Designing a nanobody against a Clostridium pyruvate kinase

This site asks a binder to cover oily side chains while accommodating charges of both signs. On the target, a sequence from Clostridium pyruvate kinase, it spans a helical surface of leucine, isoleucine and lysine, and neighbouring strands bearing both acids and arginines.

The target sequence: MRIIIDRFEDDMAICEKEDRSTIEIEKNKIPIGAKEGTILIVHNDKIVIDKKSTDNKKYKIESLLKDLFS

The starting nanobody: QVQLVESGGGLVQAGGSLRLSCAASGSSLRLLGSGWYRQAPGKQRELVATIYSDGEITYADSVKGRFTISRDNAKNTVYLQMNSLKPEDTAVYYCRHAYLDYDELVSYWGQGTQVTVSS

Backbone model:
Amino acid sequence: MRIIIDRFEDDMAICEKEDRSTIEIEKNKIPIGAKEGTILIVHNDKIVIDKKSTDNKKYKIESLLKDLFS
Amino acid sequence: QVQLVESGGGLVQAGGSLRLSCAASGSSLRLLGSGWYRQAPGKQRELVATIYSDGEITYADSVKGRFTISRDNAKNTVYLQMNSLKPEDTAVYYCRHAYLDYDELVSYWGQGTQVTVSS
Repeated sequence: MRIIIDRFEDDMAICEKEDRSTIEIEKNKIPIGAKEGTILIVHNDKIVIDKKSTDNKKYKIESLLKDLFS
Repeated sequence: QVQLVESGGGLVQAGGSLRLSCAASGSSLRLLGSGWYRQAPGKQRELVATIYSDGEITYADSVKGRFTISRDNAKNTVYLQMNSLKPEDTAVYYCRHAYLDYDELVSYWGQGTQVTVSS
């Protein structure tokens, strides 16, 4: 399952699934280095950063905001 | 549909300060990043500052140290604090928000707010 961190509240990470529904994950289960906007893969209670997808999305957002004509 | 409304512009003397606000309404979409832009008469629009959902911030060299971008997620609002204003900062200032709508990246522009810095 692929999810994205929307925000942190207290000891929880508030994440969004691909169907736009919300899932809450305890901060102590979140991989080190994950922050708002980080894409995670959840499989059998293992949670890892999808670094390739995270970096690619960041590049697309940066390109969009730098494109003055869009 | 997302609507962005800038406010806080106006006339100020050189050396003064203004705080621009960009309030978003009508969106349940996930905000991925925002920017402030400006366009002086007869000039190209330029990027002034960006803020991303991961907390990264960038500034144009011409405003570094004088302007500060910030956001308040609870109010769906992005700000531009402008200090030590110069006549060269005179422009219409626009905000822009980038959202993720399912797998599509979309953005919206505000209507613009005039900033005039007199010497």

All structures and mutation effects here are inferred from computational predictions, not measured. Each design is made from and compared with the incumbent, the best so far. Numbering is sequential along each chain, rather than by an antibody scheme.

1. The binder's Arg30, in CDR1, lies against target Ile4 and Glu16 and forms a salt bridge with Asp6. Would ordering histidine in place of Arg30 give me a better binder? No, the prediction is an equivalent one, so the starting design stays. Histidine touches and hydrogen-bonds to target Asp6, which apparently serves as well as the charge pair.

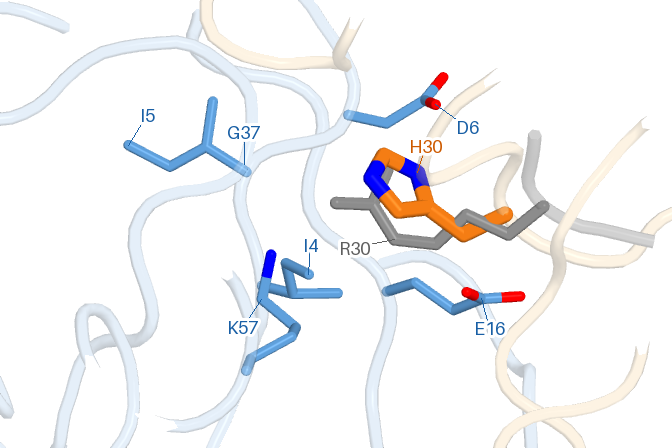
Position 30 with the old arginine in gray and the new histidine in orange, beside target Ile4, Asp6 and Glu16 in blue. In every panel, a dashed line is a polar contact in that particular model; some don't hold up in repeat predictions, and the text doesn't count them.

2. Leu32, also in CDR1, rests on target Ile61. Is a design with aspartate in place of Leu32, plus histidine in place of Arg30, expected to keep, gain or lose binding? It is likely to gain, and becomes the incumbent with both mutations. Asp32 still touches target Ile61 and adds a salt bridge to Lys57, while His30 meets Ile4 and hydrogen-bonds to Asp6 and, through backbone, to Glu16. Since histidine alone was neutral, the new charge pair probably makes the difference, though the mutations may cooperate.

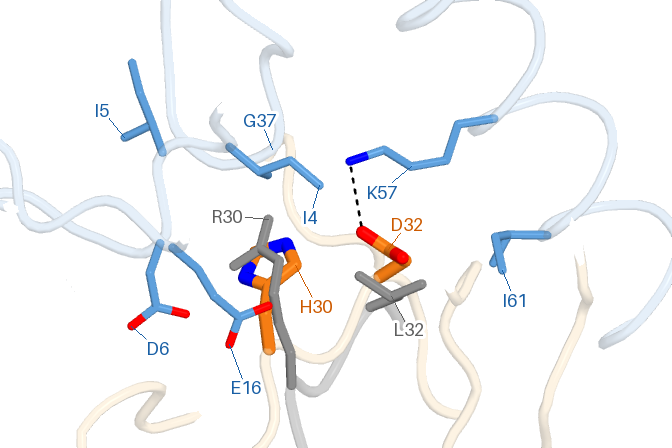
Histidine at 30 and aspartate at 32, with target Asp6, Glu16, Lys57 and Ile61.

3. Asp32 now pairs with target Lys57, and nearby Ser34 only grazes target Leu65. Is asparagine in place of Asp32, with phenylalanine in place of Ser34, harmful or helpful to the complex? Harmful, by prediction, and neither is kept. Asn32 loses the salt bridge and scarcely reaches target Ile61, while Phe34 gains no real contact. The missing charge is a plausible cause, but the two effects cannot be separated.

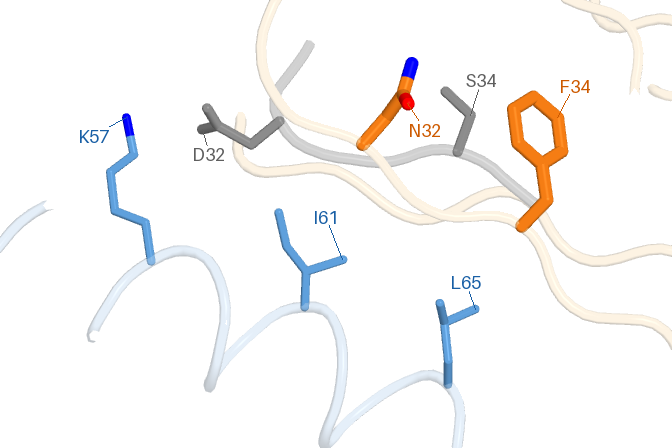
Asparagine at 32 and phenylalanine at 34, with target Lys57, Ile61 and Leu65.

4. Asp32 touches target Lys57 and Ile61, whereas Tyr102 in CDR3 just brushes target Glu18. Would isoleucine in place of Asp32, with asparagine in place of Tyr102, be a gain or a loss for binding? A large predicted loss, so the incumbent stands. Ile32 touches both target residues but cannot make the salt bridge, and Asn102 remains peripheral. Packing seems a poor substitute for charge, although Asn102 may share the blame.

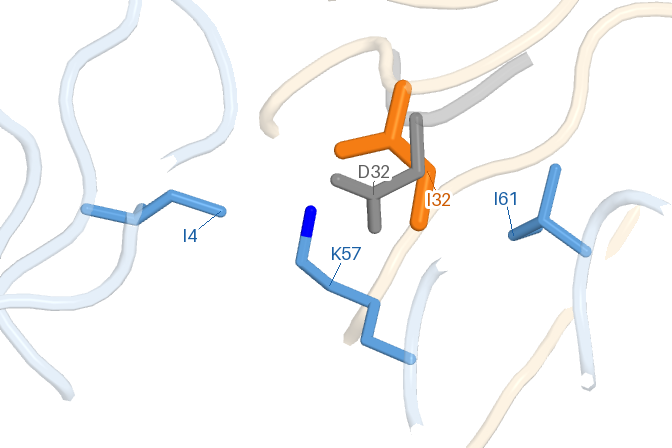
Isoleucine at 32, with target Ile4, Lys57 and Ile61.

5. Arg96 in CDR3 lies against target Leu64 and Leu65 and hydrogen-bonds to the backbone of Leu64, Asp67 and Ser70. Would a design with glutamate in place of Arg96 outcompete the incumbent? Plausibly not; they look evenly matched in the model, and arginine stays. Glu96 retains only the contact with target Leu65. Small gains elsewhere may compensate, or those backbone bonds may matter less than they appear to.

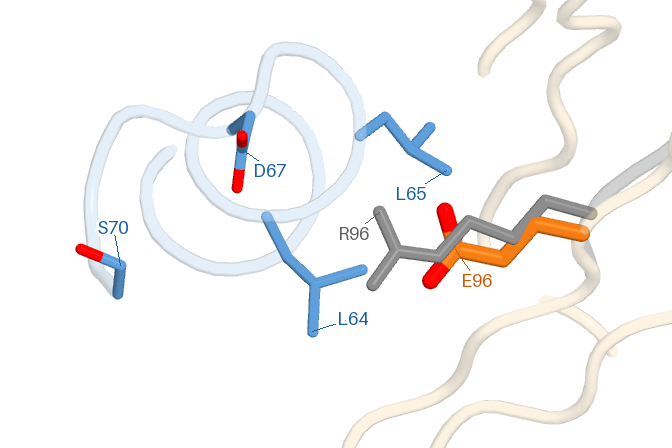
Glutamate at 96, with target Leu64, Leu65, Asp67 and Ser70.

6. His30 sits against target Ile4 and hydrogen-bonds to Asp6 and Glu16. Would ordering aspartate in place of His30 give me a better binder? No, a worse one is predicted, and histidine stays. Asp30 gives up those contacts and brings a negative charge near both target acids, which probably repel it.

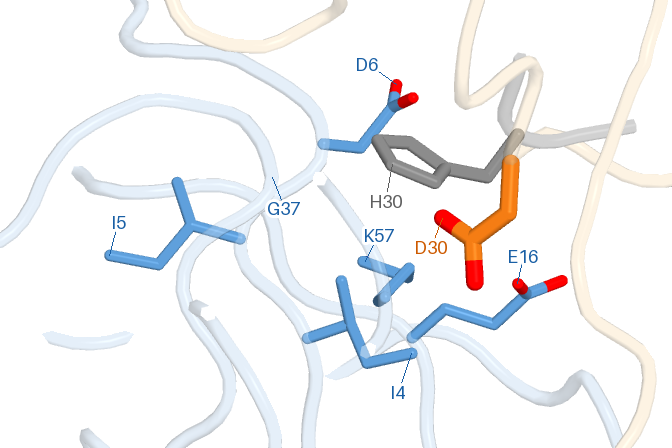
Aspartate at 30, with target Ile4, Asp6 and Glu16.

7. Asp32 leans on target Ile61 and pairs with Lys57. Is a design with threonine in place of Asp32 expected to keep, gain or lose binding? It is likely to lose, and is set aside. Thr32 makes no lasting contact with the target. Because this mutation comes alone, it is the cleanest evidence that aspartate contributes, presumably through its charge.

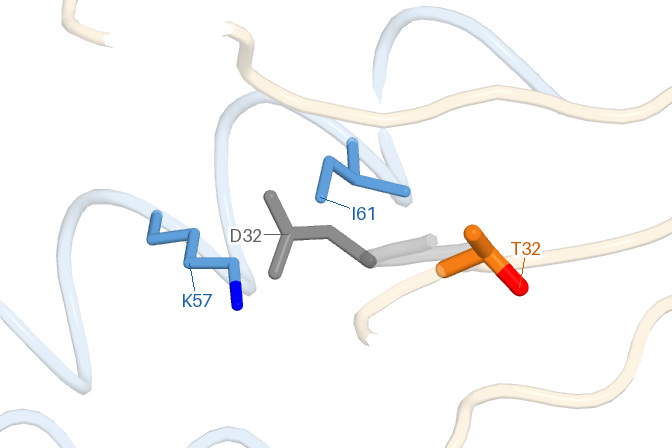
Threonine at 32, with target Lys57 and Ile61.

8. Asp32 engages target Lys57, and Arg96 bonds to the target's backbone from Leu64 onward. Is histidine in place of Asp32, with threonine in place of Arg96, harmful or helpful? Very harmful, the model says, and both are dropped. The nanobody can no longer be placed reliably, so no new contacts can be read. Removing the acid at 32 fits the earlier losses, but threonine's share is unknown.

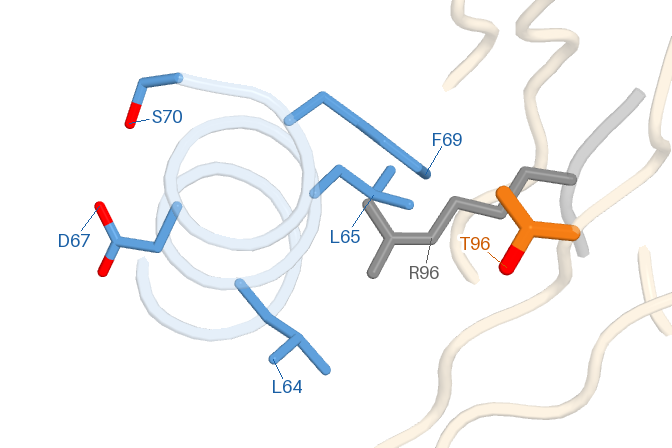
Threonine at 96, with target Leu64, Leu65, Asp67 and Ser70.

9. Ser53 in CDR2 hardly reaches target Glu36 and Gly37. Would arginine in place of Ser53 be a gain or a loss for binding? Neither is predicted, and serine stays. Arg53 rests on target Ile4 and Gly37 and forms salt bridges with Asp6 and Glu16, but also approaches the positive Lys57. Attraction and repulsion may cancel.

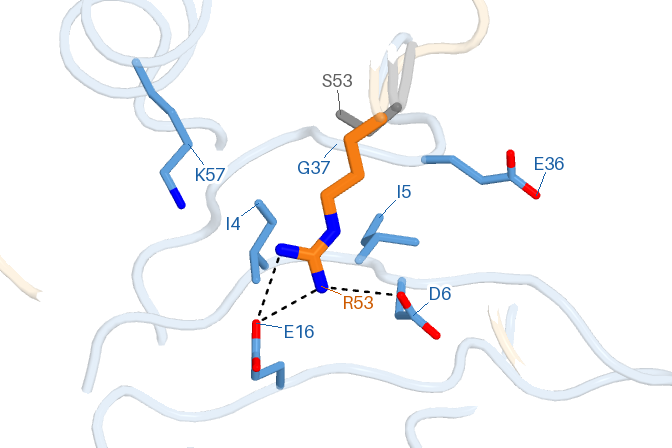
Arginine at 53, with target Asp6, Glu16, Gly37 and Lys57.

10. Tyr52 in CDR2 lies along the target helix, against Lys58, Ile61, Glu62 and Leu65. Would a design with tryptophan in place of Tyr52 outcompete the incumbent? Plausibly not; the computed designs are about level, so tyrosine remains. Trp52 lets go of target Lys58 but keeps the other contacts, suggesting that either aromatic ring covers this surface adequately.

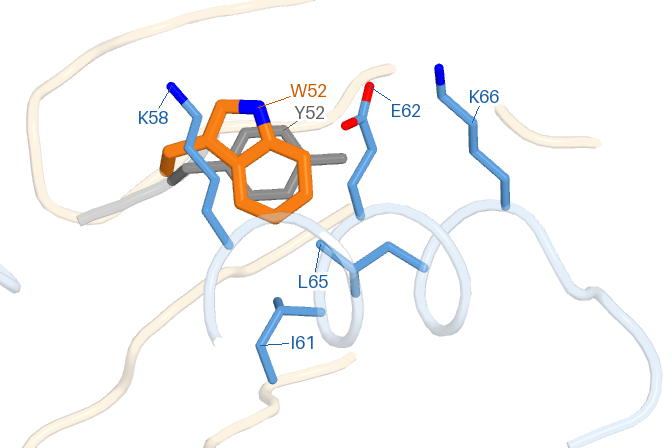
Tryptophan at 52, with target Lys58, Ile61, Glu62 and Leu65.

11. Gly33 in CDR1 makes only glancing contact with target Ile61 and Leu65. Would ordering arginine in place of Gly33 give me a better binder? No, a far worse one is predicted, and glycine stays. The model finds no trustworthy arrangement for the complex. A long, charged side chain may not fit against this oily patch, or the loop may need glycine's flexibility.

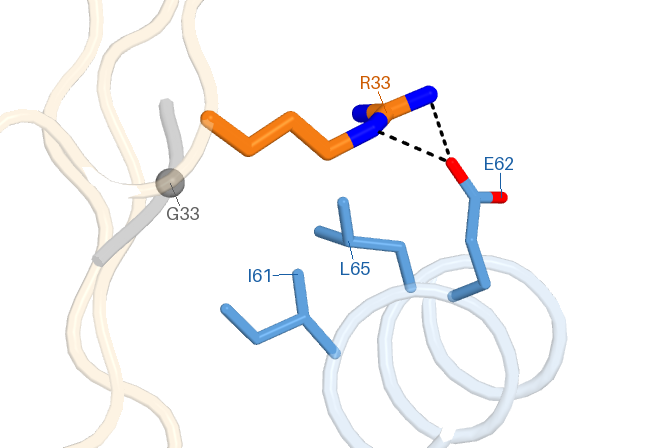
Arginine at 33, with target Ile61, Glu62 and Leu65.

12. Leu29 in CDR1 skims target Glu16. Is a design with arginine in place of Leu29 expected to keep, gain or lose binding? It is likely to gain, and becomes the incumbent. Arg29 lies against target Arg20 despite their like charges, and His30 settles against target Glu16. Arginines can stack their flat ends, but these contacts do not clearly explain the gain.

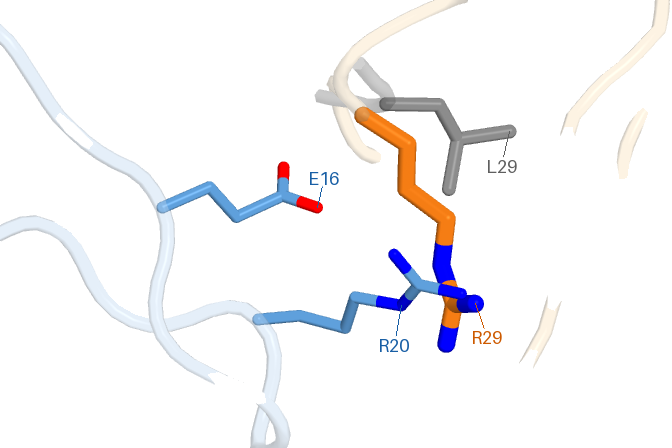
Arginine at 29, with target Glu16 and Arg20.

13. Tyr102 sits at the edge of the interface, in faint contact with target Glu18. Is glutamate in place of Tyr102 harmful or helpful to the complex? Helpful, by prediction, and this design takes over as incumbent. Glu102 holds no consistent target contact, so the benefit is probably indirect. Among several shifts elsewhere, the binder's Ser53 gains a hydrogen bond to target Lys57, and its Arg71 pairs with target Glu36.

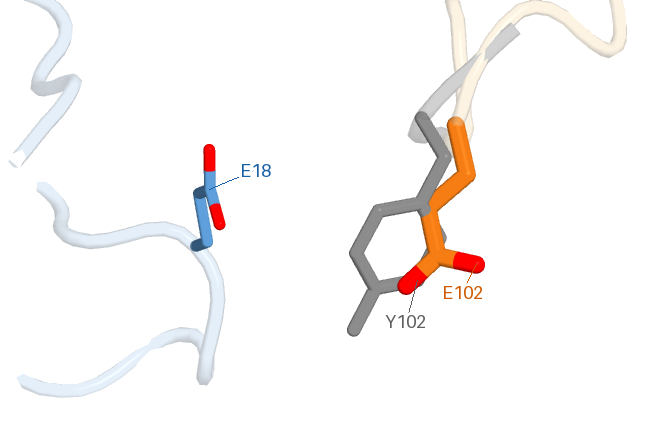
Glutamate at 102, with target Glu18.

14. His30 meets target Ile4, Asp6 and Glu16, and Asp32 pairs with target Lys57. Would restoring arginine in place of His30 and leucine in place of Asp32 be a gain or a loss? A large loss of predicted binding, so neither returns. Arg30 forms a salt bridge with target Asp6, but Leu32 touches only Ile61, and Ser53's hydrogen bond disappears. Abandoning target Lys57 is a likely cause, though either mutation may contribute.

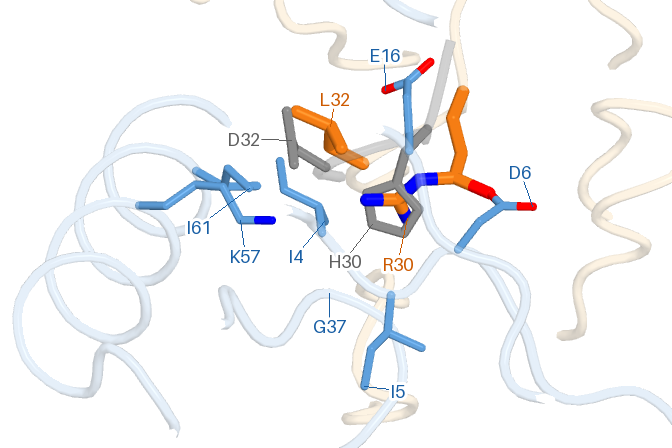
Arginine at 30 and leucine at 32, with target Asp6, Lys57 and Ile61.

15. Ser53 now hydrogen-bonds to target Lys57. Would a design with glutamine in place of Ser53 outcompete the incumbent? No, it is predicted to lose by a wide margin, and serine stays. Gln53 touches target Lys57 and Gly37 but hydrogen-bonds to the Gly37 backbone instead. The lost bond to lysine may be costly. Size alone is a doubtful explanation, since arginine was tolerated here before that bond formed.

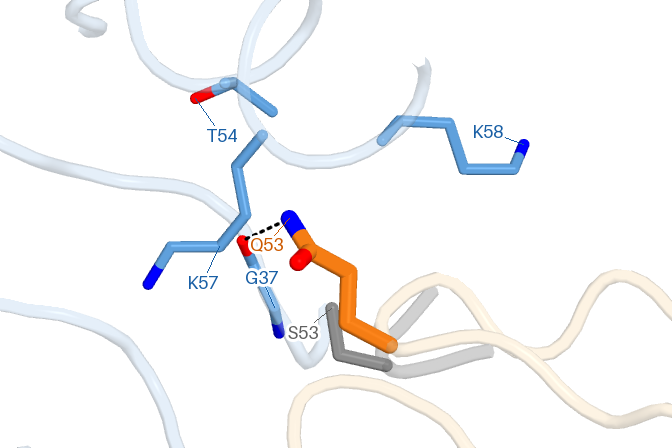
Glutamine at 53, with target Gly37 and Lys57.

16. His30 hydrogen-bonds to target Asp6 and Glu16 and touches Ile4. Would ordering arginine in place of His30, this time alone, give me a better binder? No, a worse one is predicted, and histidine stays. Arg30 pairs with target Glu16 but comes close to Lys57, and Ser53's bond to that lysine vanishes. Arginine and histidine were equivalent at the start, so the cost may arise only once the binder engages target Lys57.

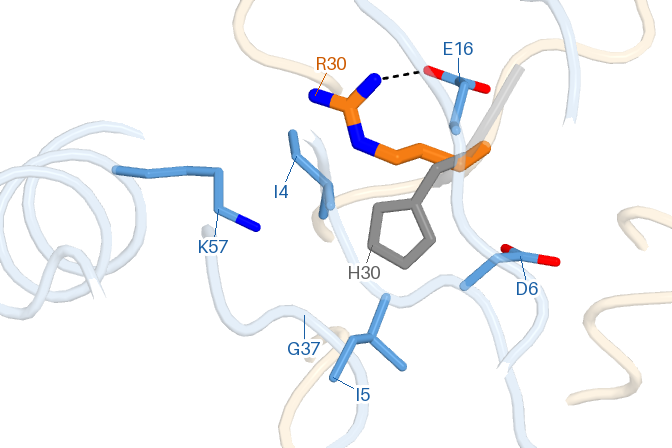
Arginine at 30, with target Ile4, Asp6, Glu16 and Lys57.

The best design is the thirteenth, carrying Arg29, His30, Asp32 and Glu102. It is predicted to bind far better than the starting nanobody, with a confidently modelled interface.

Its sequence: QVQLVESGGGLVQAGGSLRLSCAASGSSRHLDGSGWYRQAPGKQRELVATIYSDGEITYADSVKGRFTISRDNAKNTVYLQMNSLKPEDTAVYYCRHAYLDEDELVSYWGQGTQVTVSS

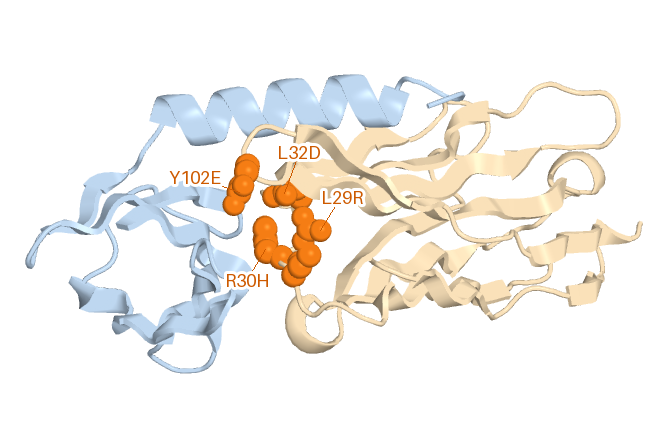
The final complex, with the target pale blue, the binder pale orange and the mutated side chains as orange spheres.

Above all, the predictions favor a binder that engages target Lys57, through aspartate at 32 and a hydrogen bond from serine at 53. Every design that gives up Asp32 fares worse. They favor histidine at 30 against target Asp6 and Glu16, and glycine at 33 beside Ile61 and Leu65. Either tyrosine or tryptophan at 52 covers the target helix, while the binder's Arg96, for all its contacts, tolerates glutamate. Arginine at 29 and glutamate at 102 are favored for reasons that remain unclear. The predictions argue against an acid at 30, arginine at 33 and, once target Lys57 is engaged, arginine at 30 or glutamine at 53.